The target is the divalent-cation tolerance protein CutA from Gammaproteobacteria.

Target sequence: MQDQYALLVLTTCPDKDTAVSIADVLVQEGLAACVQISAPVQSVYRWQGKVCIETEVQLFIKCHTSGYDALQQRLLSLHPYELPEIIALKLDRGLPGYLDWIKETTHP

Starting minibinder sequence: GPYDNLTDEEALRRLRAAARLSESAKEEIREIFGRAAGVIDRLFAKLNAGTIPDSEALTTYRVNRRRFIRVFEEFGIQ

The two are predicted to dock like this:
Amino acid sequence: MQDQYALLVLTTCPDKDTAVSIADVLVQEGLAACVQISAPVQSVYRWQGKVCIETEVQLFIKCHTSGYDALQQRLLSLHPYELPEIIALKLDRGLPGYLDWIKETTHP
Amino acid sequence: GPYDNLTDEEALRRLRAAARLSESAKEEIREIFGRAAGVIDRLFAKLNAGTIPDSEALTTYRVNRRRFIRVFEEFGIQ
């Protein structure tokens, strides 16, 4: 039996328009309860043997373990990058009503 | 531009045509988009394999509209 809990999923996009479009799809399809989109950030990373410095936007995706596999698959299908950042953190604690809302609102 | 207000049918037709571009054209696409060529490669592969529903291809296109429109412009996809 697998534990059920809320998740914070992190991914980055190359621009705000793409981030907004992904967020809209995830929320409308019930895969995410909420997505926050950051102001532009600087990312420093190695890709194909080169150190790159790029401007990106960070997505903060609130969802539930019950829908995570569907969320990941949908995000992979839409994401512009060949290998996008998609990582999940367990929400250890939160306001109970808010955590309940995430569970109730996430239904793939 | 001629691609600003494509209907769903027009977008799908152009996506299918683009998916059949030569391997040298696909290499140019990878040079143009770098990391962001991933969605283009994945969608073209699925279109050519016939493994993606039209609605899903259209959603992918709309999320990545500027990139696909640039492909249409660069390679003269009507």

All structures and outcomes here are computed predictions, with no experimental test behind them.

The first step changes binder arginine 35 to tryptophan and arginine 42 to asparagine. Arg35, in a loop, lies against the target's Tyr45, Trp47 and Tyr81 and pairs with its Glu56, while Arg42, in helix 3, hydrogen-bonds to the target backbone at Leu76, His79 and Tyr81. The variant is a far poorer predicted binder and cannot be placed reliably. Neither replacement has arginine's charge or flexible reach, though either loss could be responsible.

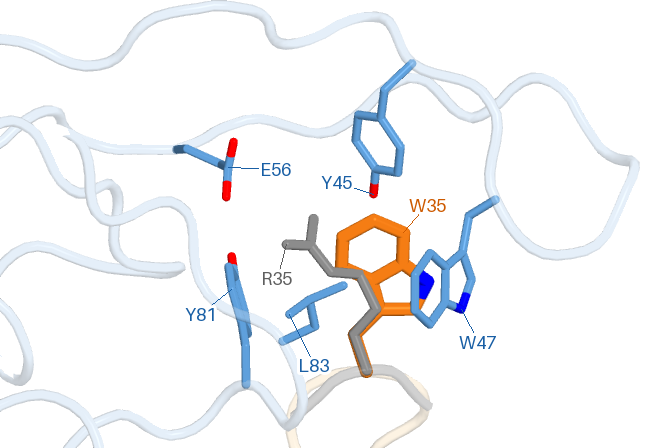
Arginine 35 to tryptophan near target Tyr45, Trp47, Glu56 and Tyr81, with the old side chain gray, the new one orange and target residues blue. In every panel, a dashed line is a polar contact in that particular model; the description keeps to bonds found in a majority of the models.

Next, binder valine 63 goes to leucine in helix 4, where it nestles against target Ser21, Ile22 and Leu78. This is predicted to impair binding severely, and no trustworthy complex emerges. Leucine is just as hydrophobic, so the likely problem is fitting a longer side chain into a snug space.

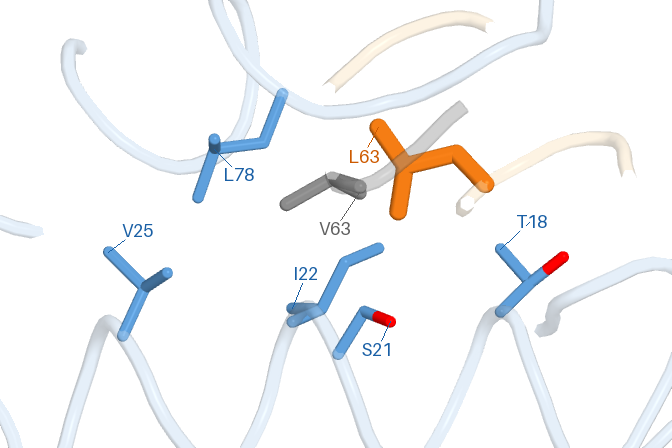
Valine 63 to leucine, with target Ser21, Ile22 and Leu78.

Binder aspartate 41 to leucine alters a helix 3 residue with no lasting target contact. It comes out ahead in the prediction and enters the working design. Leu41 makes no steady contact either, although binder Val39 gains one with target His79 and Arg35 loses its contact with Trp47. The benefit may be indirect, since leucine favors a helix more than aspartate does.

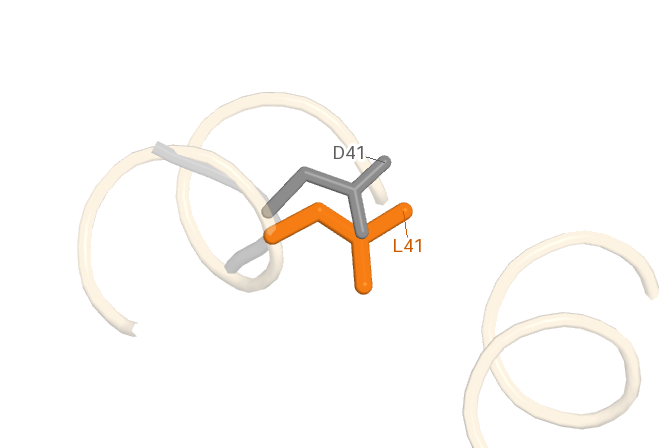
Aspartate 41 to leucine, with no target residue near enough to draw.

The following step takes binder alanine 36 to tryptophan and glycine 38 to histidine. Ala36, in the loop, grazes target Pro80 and Tyr81, and Gly38, in helix 3, shares a backbone hydrogen bond with Pro80. The pair falls far behind in the prediction, with no dependable placement. Added rings could crowd a spot where the backbones must approach closely.

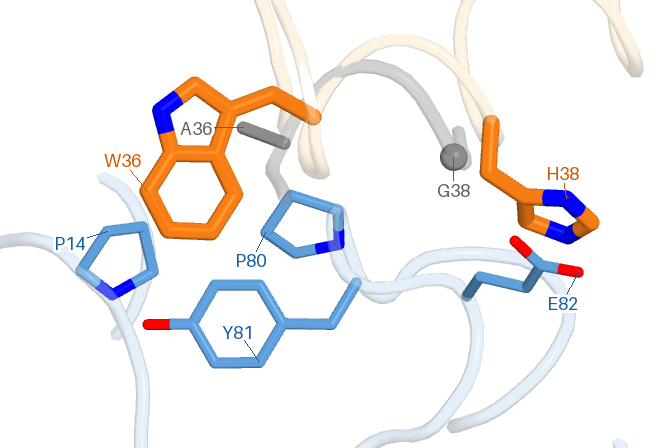
Alanine 36 to tryptophan and glycine 38 to histidine, with target Pro14, Pro80, Tyr81 and Glu82.

In binder helix 3, alanine 37 now goes to valine and valine 39 to alanine. Ala37 only brushes target Pro80, while Val39 rests on His79 and Pro80 and bonds to the Pro80 backbone. The result is a better predicted binder, and both mutations are kept. Val37 lightly touches Pro80 and Glu82, Ala39 makes backbone hydrogen bonds with His79 and Pro80, and binder Ala36 settles against Tyr81. A smaller residue 39 may let the backbones meet more closely, but neither mutation is tested alone.

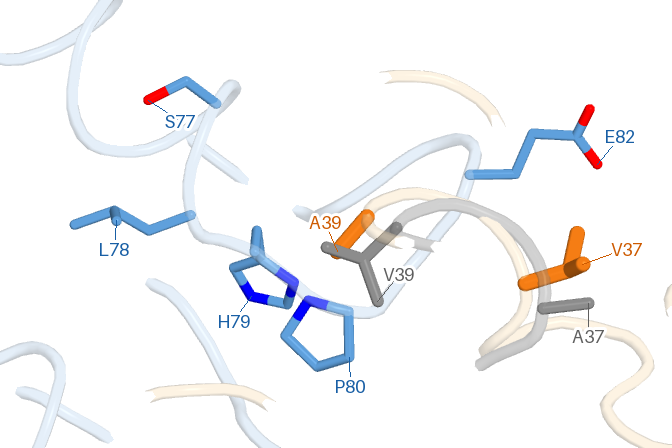
Alanine 37 to valine and valine 39 to alanine, with target His79, Pro80 and Glu82.

Binder arginine 67 to alanine shortens a helix 4 residue that forms a salt bridge with target Asp15, hydrogen-bonds to Thr18 and leans on Pro80. The mutation is predicted to impair binding. Ala67 holds no steady contact, and a new one between binder Val37 and target Glu82 apparently cannot compensate.

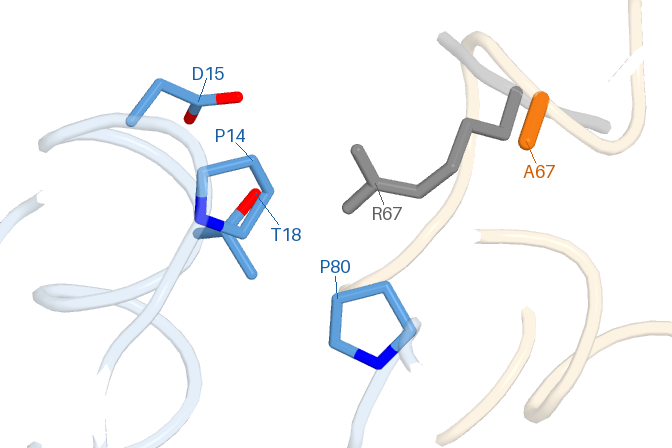
Arginine 67 to alanine, with target Asp15, Thr18 and Pro80.

Then come binder valine 37 to leucine and valine 63 to alanine. Val37 skims target Pro80 and Glu82, and Val63 sits against Ser21 and Ile22. This is a much poorer predicted binder. Leu37 contacts Glu82 and bonds to the Pro80 backbone, but Ala63 only just reaches Thr18, Ser21 and Leu78. Alanine may underfill the space that leucine seemed to overfill, although Leu37 could share the blame.

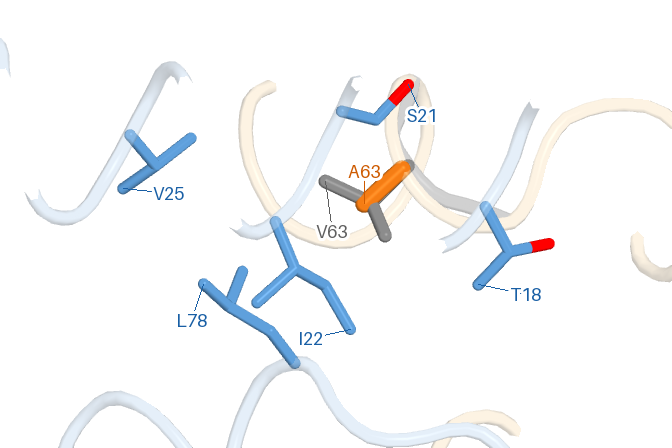
Valine 63 to alanine, with target Thr18, Ser21, Ile22 and Leu78.

Binder arginine 30 to asparagine, in helix 2, is combined with arginine 67 to glutamate. These arginines form salt bridges with target Glu82 and Asp15, respectively. The variant comes out far behind in the prediction. Neither new residue keeps a steady contact, and binder Ala36 slips off Tyr81. Losing charge pairing while placing an acid near Asp15 is a plausible cause.

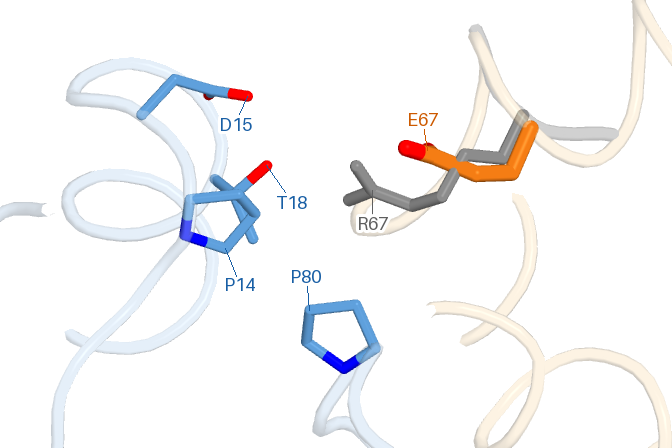
Arginine 67 to glutamate, with target Asp15, Thr18 and Pro80.

Another step changes binder alanine 36 to leucine and glutamate 56 to histidine. Ala36 touches target Tyr81, and the binder's Glu56, in helix 4, pairs with target Arg74. Together they are predicted to impair binding greatly, leaving the binder's position uncertain. Histidine lacks the negative charge that suits Arg74, and leucine may crowd the loop, but the effects cannot be separated.

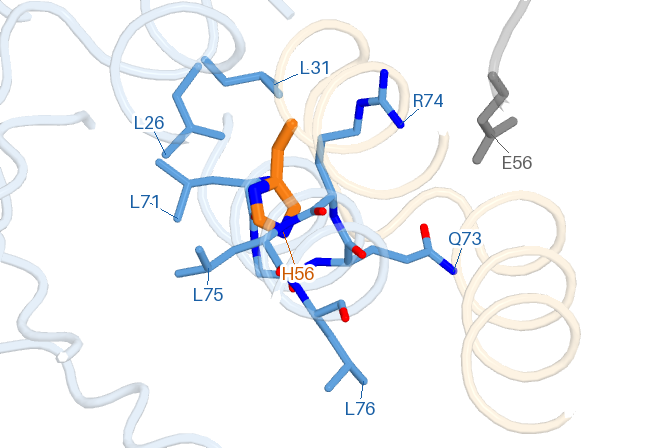
Glutamate 56 to histidine, overlaid on the earlier design's pose, near target Leu71, Arg74 and Leu75.

Binder alanine 36 to valine is tried with glycine 38 to histidine, at the residues meeting target Tyr81 and the Pro80 backbone. The predicted binder is far poorer. Val36 adds a contact with Pro14, and His38 keeps its backbone bond while touching Tyr81 and Glu82. However, binder Arg35 loses its backbone bond to Glu82, and Ala39 those to His79 and Pro80. The extra bulk seems to pry the backbones apart.

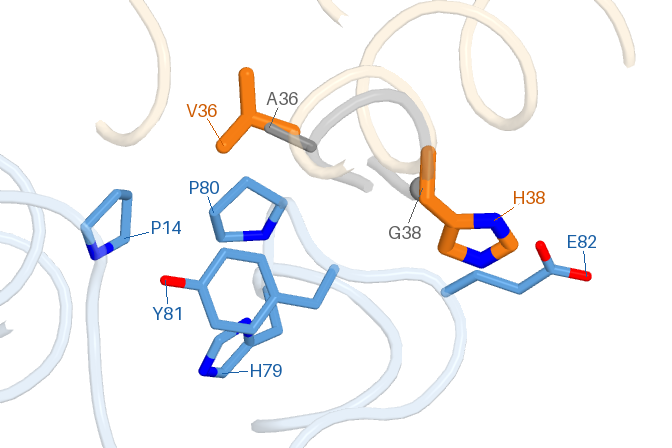
Alanine 36 to valine and glycine 38 to histidine, with target Pro14, Pro80, Tyr81 and Glu82.

Binder arginine 66 to aspartate reverses a helix 4 charge that pairs with target Asp17. Predicted binding is essentially unchanged, and the working design stays as it is. Asp66 has no stable contact, so this salt bridge appears dispensable, perhaps because water competes well for it.

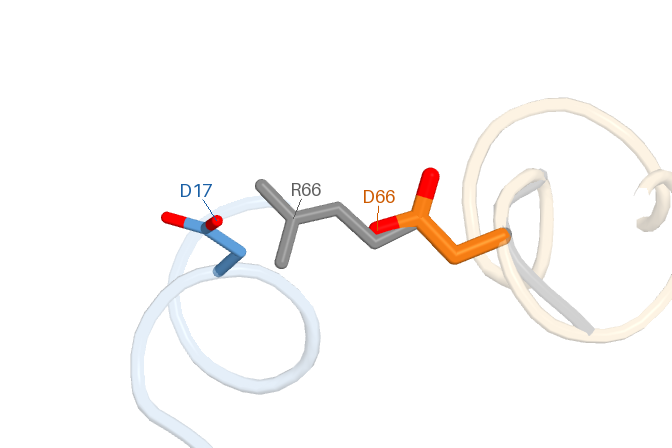
Arginine 66 to aspartate, with target Asp17.

Next are binder alanine 36 to isoleucine, beside target Tyr81, and arginine 42 to methionine, where the arginine bonds to the backbone of Leu76, His79 and Tyr81. They come out far behind in the prediction. Ile36 still touches Tyr81 and Met42 lies against Leu76 and Ser77, but the arginine's hydrogen bonds are gone, as is binder Ala39's bond to Pro80. Methionine's side chain cannot donate to backbone carbonyls, which probably contributes.

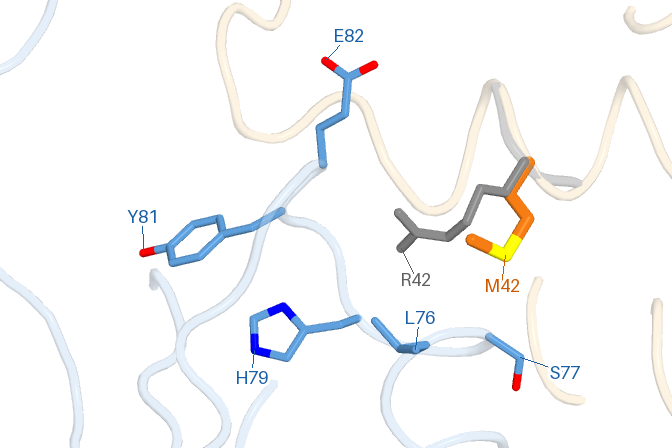
Arginine 42 to methionine, with target Leu76, Ser77, His79 and Tyr81.

Binder alanine 36 to tyrosine accompanies threonine 59 to aspartate in helix 4. The old residues contact target Tyr81 and Val25, respectively. This gives a poorer predicted binder. Tyr36 touches Pro14 as well as Tyr81, while Asp59 pairs with Arg74 but sits near the like-charged target Glu29. Binder Glu56 loses its own salt bridge to Arg74, and the Ala39 bond to Pro80 and Arg67 bond to Thr18 disappear. The new salt bridge may merely replace an old one while adding repulsion.

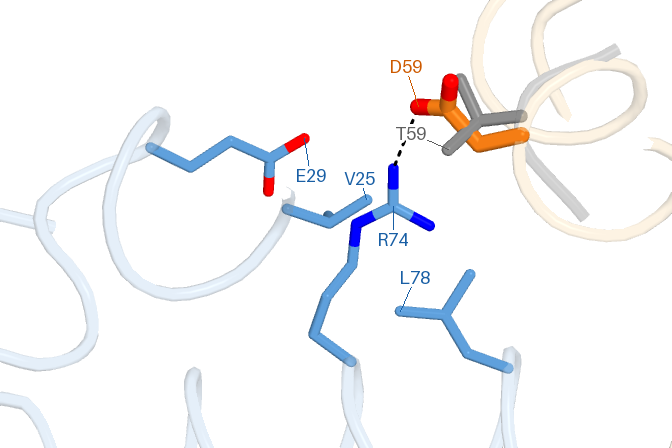
Threonine 59 to aspartate, with target Val25, Glu29 and Arg74.

Also in helix 4, binder glutamate 56 goes to aspartate and threonine 60 to isoleucine. Glu56 pairs with target Arg74, and Thr60 just grazes Ser77 and Leu78. The combination is predicted to improve binding, and both join the working design. Asp56 preserves the salt bridge and Ile60 rests firmly against Ser77. Fuller packing with the charge retained is a reasonable explanation, though the credit cannot be divided.

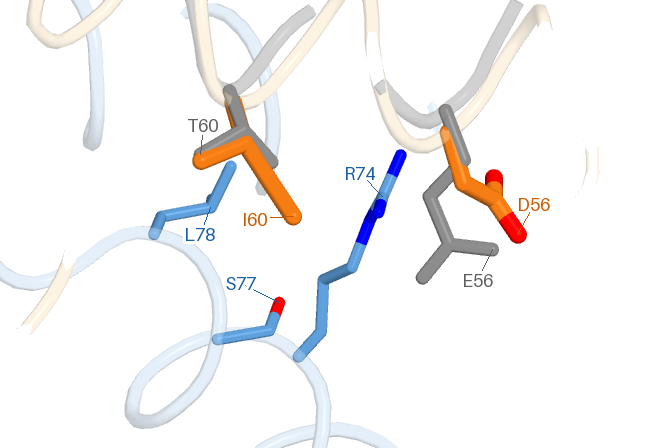
Glutamate 56 to aspartate and threonine 60 to isoleucine, with target Arg74, Ser77 and Leu78.

Binder arginine 67 to valine revisits the residue engaging target Asp15, Thr18 and Pro80. The variant is a much poorer predicted binder. Val67 finds no lasting contact, and binder Ala36 leaves Tyr81. Together with alanine and glutamate, this suggests that the site needs both length and positive charge.

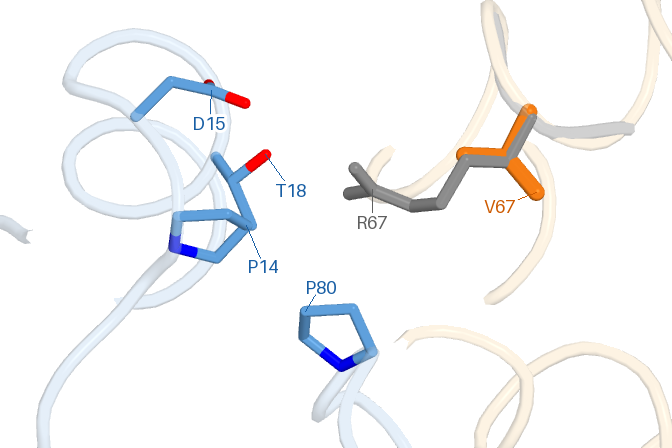
Arginine 67 to valine, with target Asp15, Thr18 and Pro80.

Binder glycine 38 to arginine is paired with arginine 66 to lysine. Gly38 bonds to the target's Pro80 backbone, and Arg66 pairs with Asp17. The mutations are predicted to impair binding heavily. Lys66 retains the salt bridge, and Arg38 adds contacts with Leu76, Tyr81 and Glu82, but binder Ala39 loses its backbone bonds and Arg30 its salt bridge to Glu82. Since position 66 tolerated even aspartate, bulk at 38 is the likelier cause.

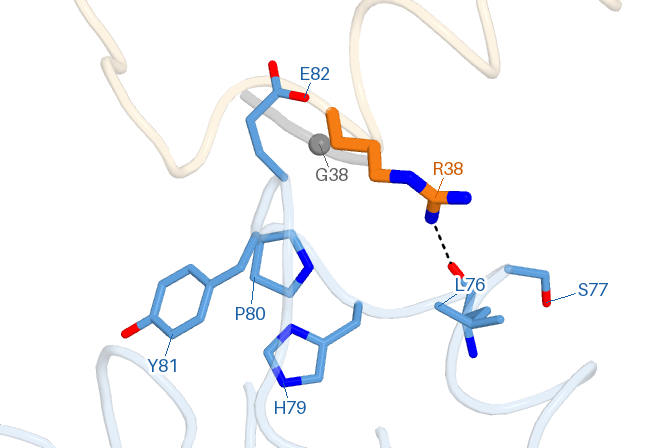
Glycine 38 to arginine, with target Leu76, Pro80, Tyr81 and Glu82.

Binder alanine 36 to phenylalanine and arginine 42 to glutamine again change the Tyr81 contact and the hydrogen bonds to the target backbone. The pair comes out behind in the prediction. Phe36 touches Pro14 and Tyr81, Gln42 bonds only to Leu76, and binder Ala39 loses its bond to Pro80. Glutamine seems to do just part of arginine's job, and Phe36 may also disturb the fit.

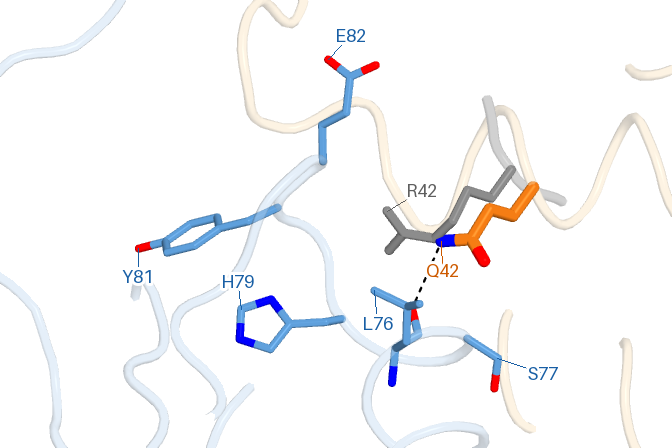
Arginine 42 to glutamine, with target Leu76, His79 and Tyr81.

Binder alanine 39 to phenylalanine comes with valine 63 to isoleucine. Ala39 bonds to the backbone of target His79 and Pro80, and Val63 fits against Ser21, Ile22 and Leu78. This is a far poorer predicted binder, without a reliable docked position. Both mutations enlarge residues at apparently tight sites, and either could obstruct the fit.

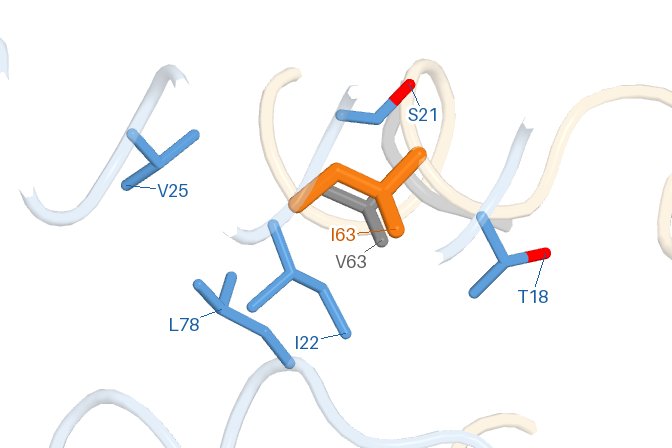
Valine 63 to isoleucine, with target Ser21, Ile22 and Leu78.

The best design carries alanine 37 to valine, valine 39 to alanine, aspartate 41 to leucine, glutamate 56 to aspartate and threonine 60 to isoleucine. It is a far better predicted binder than the starting design, with a confidently modelled interface.

Final sequence: GPYDNLTDEEALRRLRAAARLSESAKEEIREIFGRAVGAILRLFAKLNAGTIPDSDALTIYRVNRRRFIRVFEEFGIQ

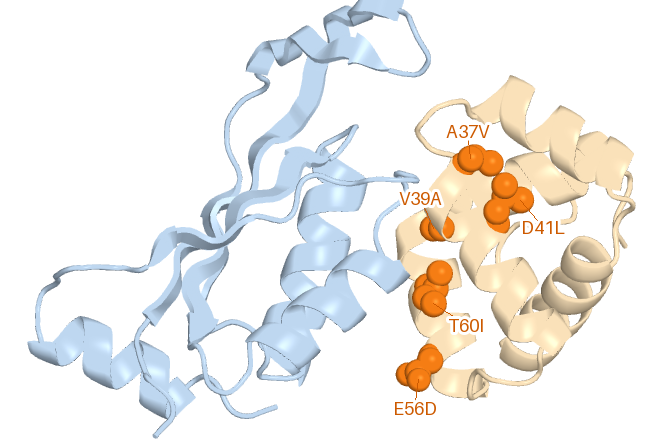
The final complex, with the target pale blue, the binder pale orange and side chains that differ from the start as orange spheres.

For this target, the predictions favor a close backbone approach to its loop from His79 to Glu82, with small binder residues at 36, 38 and 39 and room for valine at 37. They favor arginine at binder position 67, facing Asp15, and at 42, bonding to the target backbone. Arg30 and Arg35 also look worth keeping, although they, like positions 36, 38 and 42, were only changed alongside other residues.

Along binder helix 4, the preference is for valine at 63 against Ser21, Ile22 and Leu78, isoleucine at 60 against Ser77, and an acid at 56 opposite Arg74. Leucine is favored at binder position 41 despite making no steady contact, while the charge at 66 matters little. The predictions argue against resizing Val63, removing the charge and reach of Arg67, placing an acid near target Glu29, and adding bulk that gains side-chain contacts at the expense of backbone hydrogen bonds.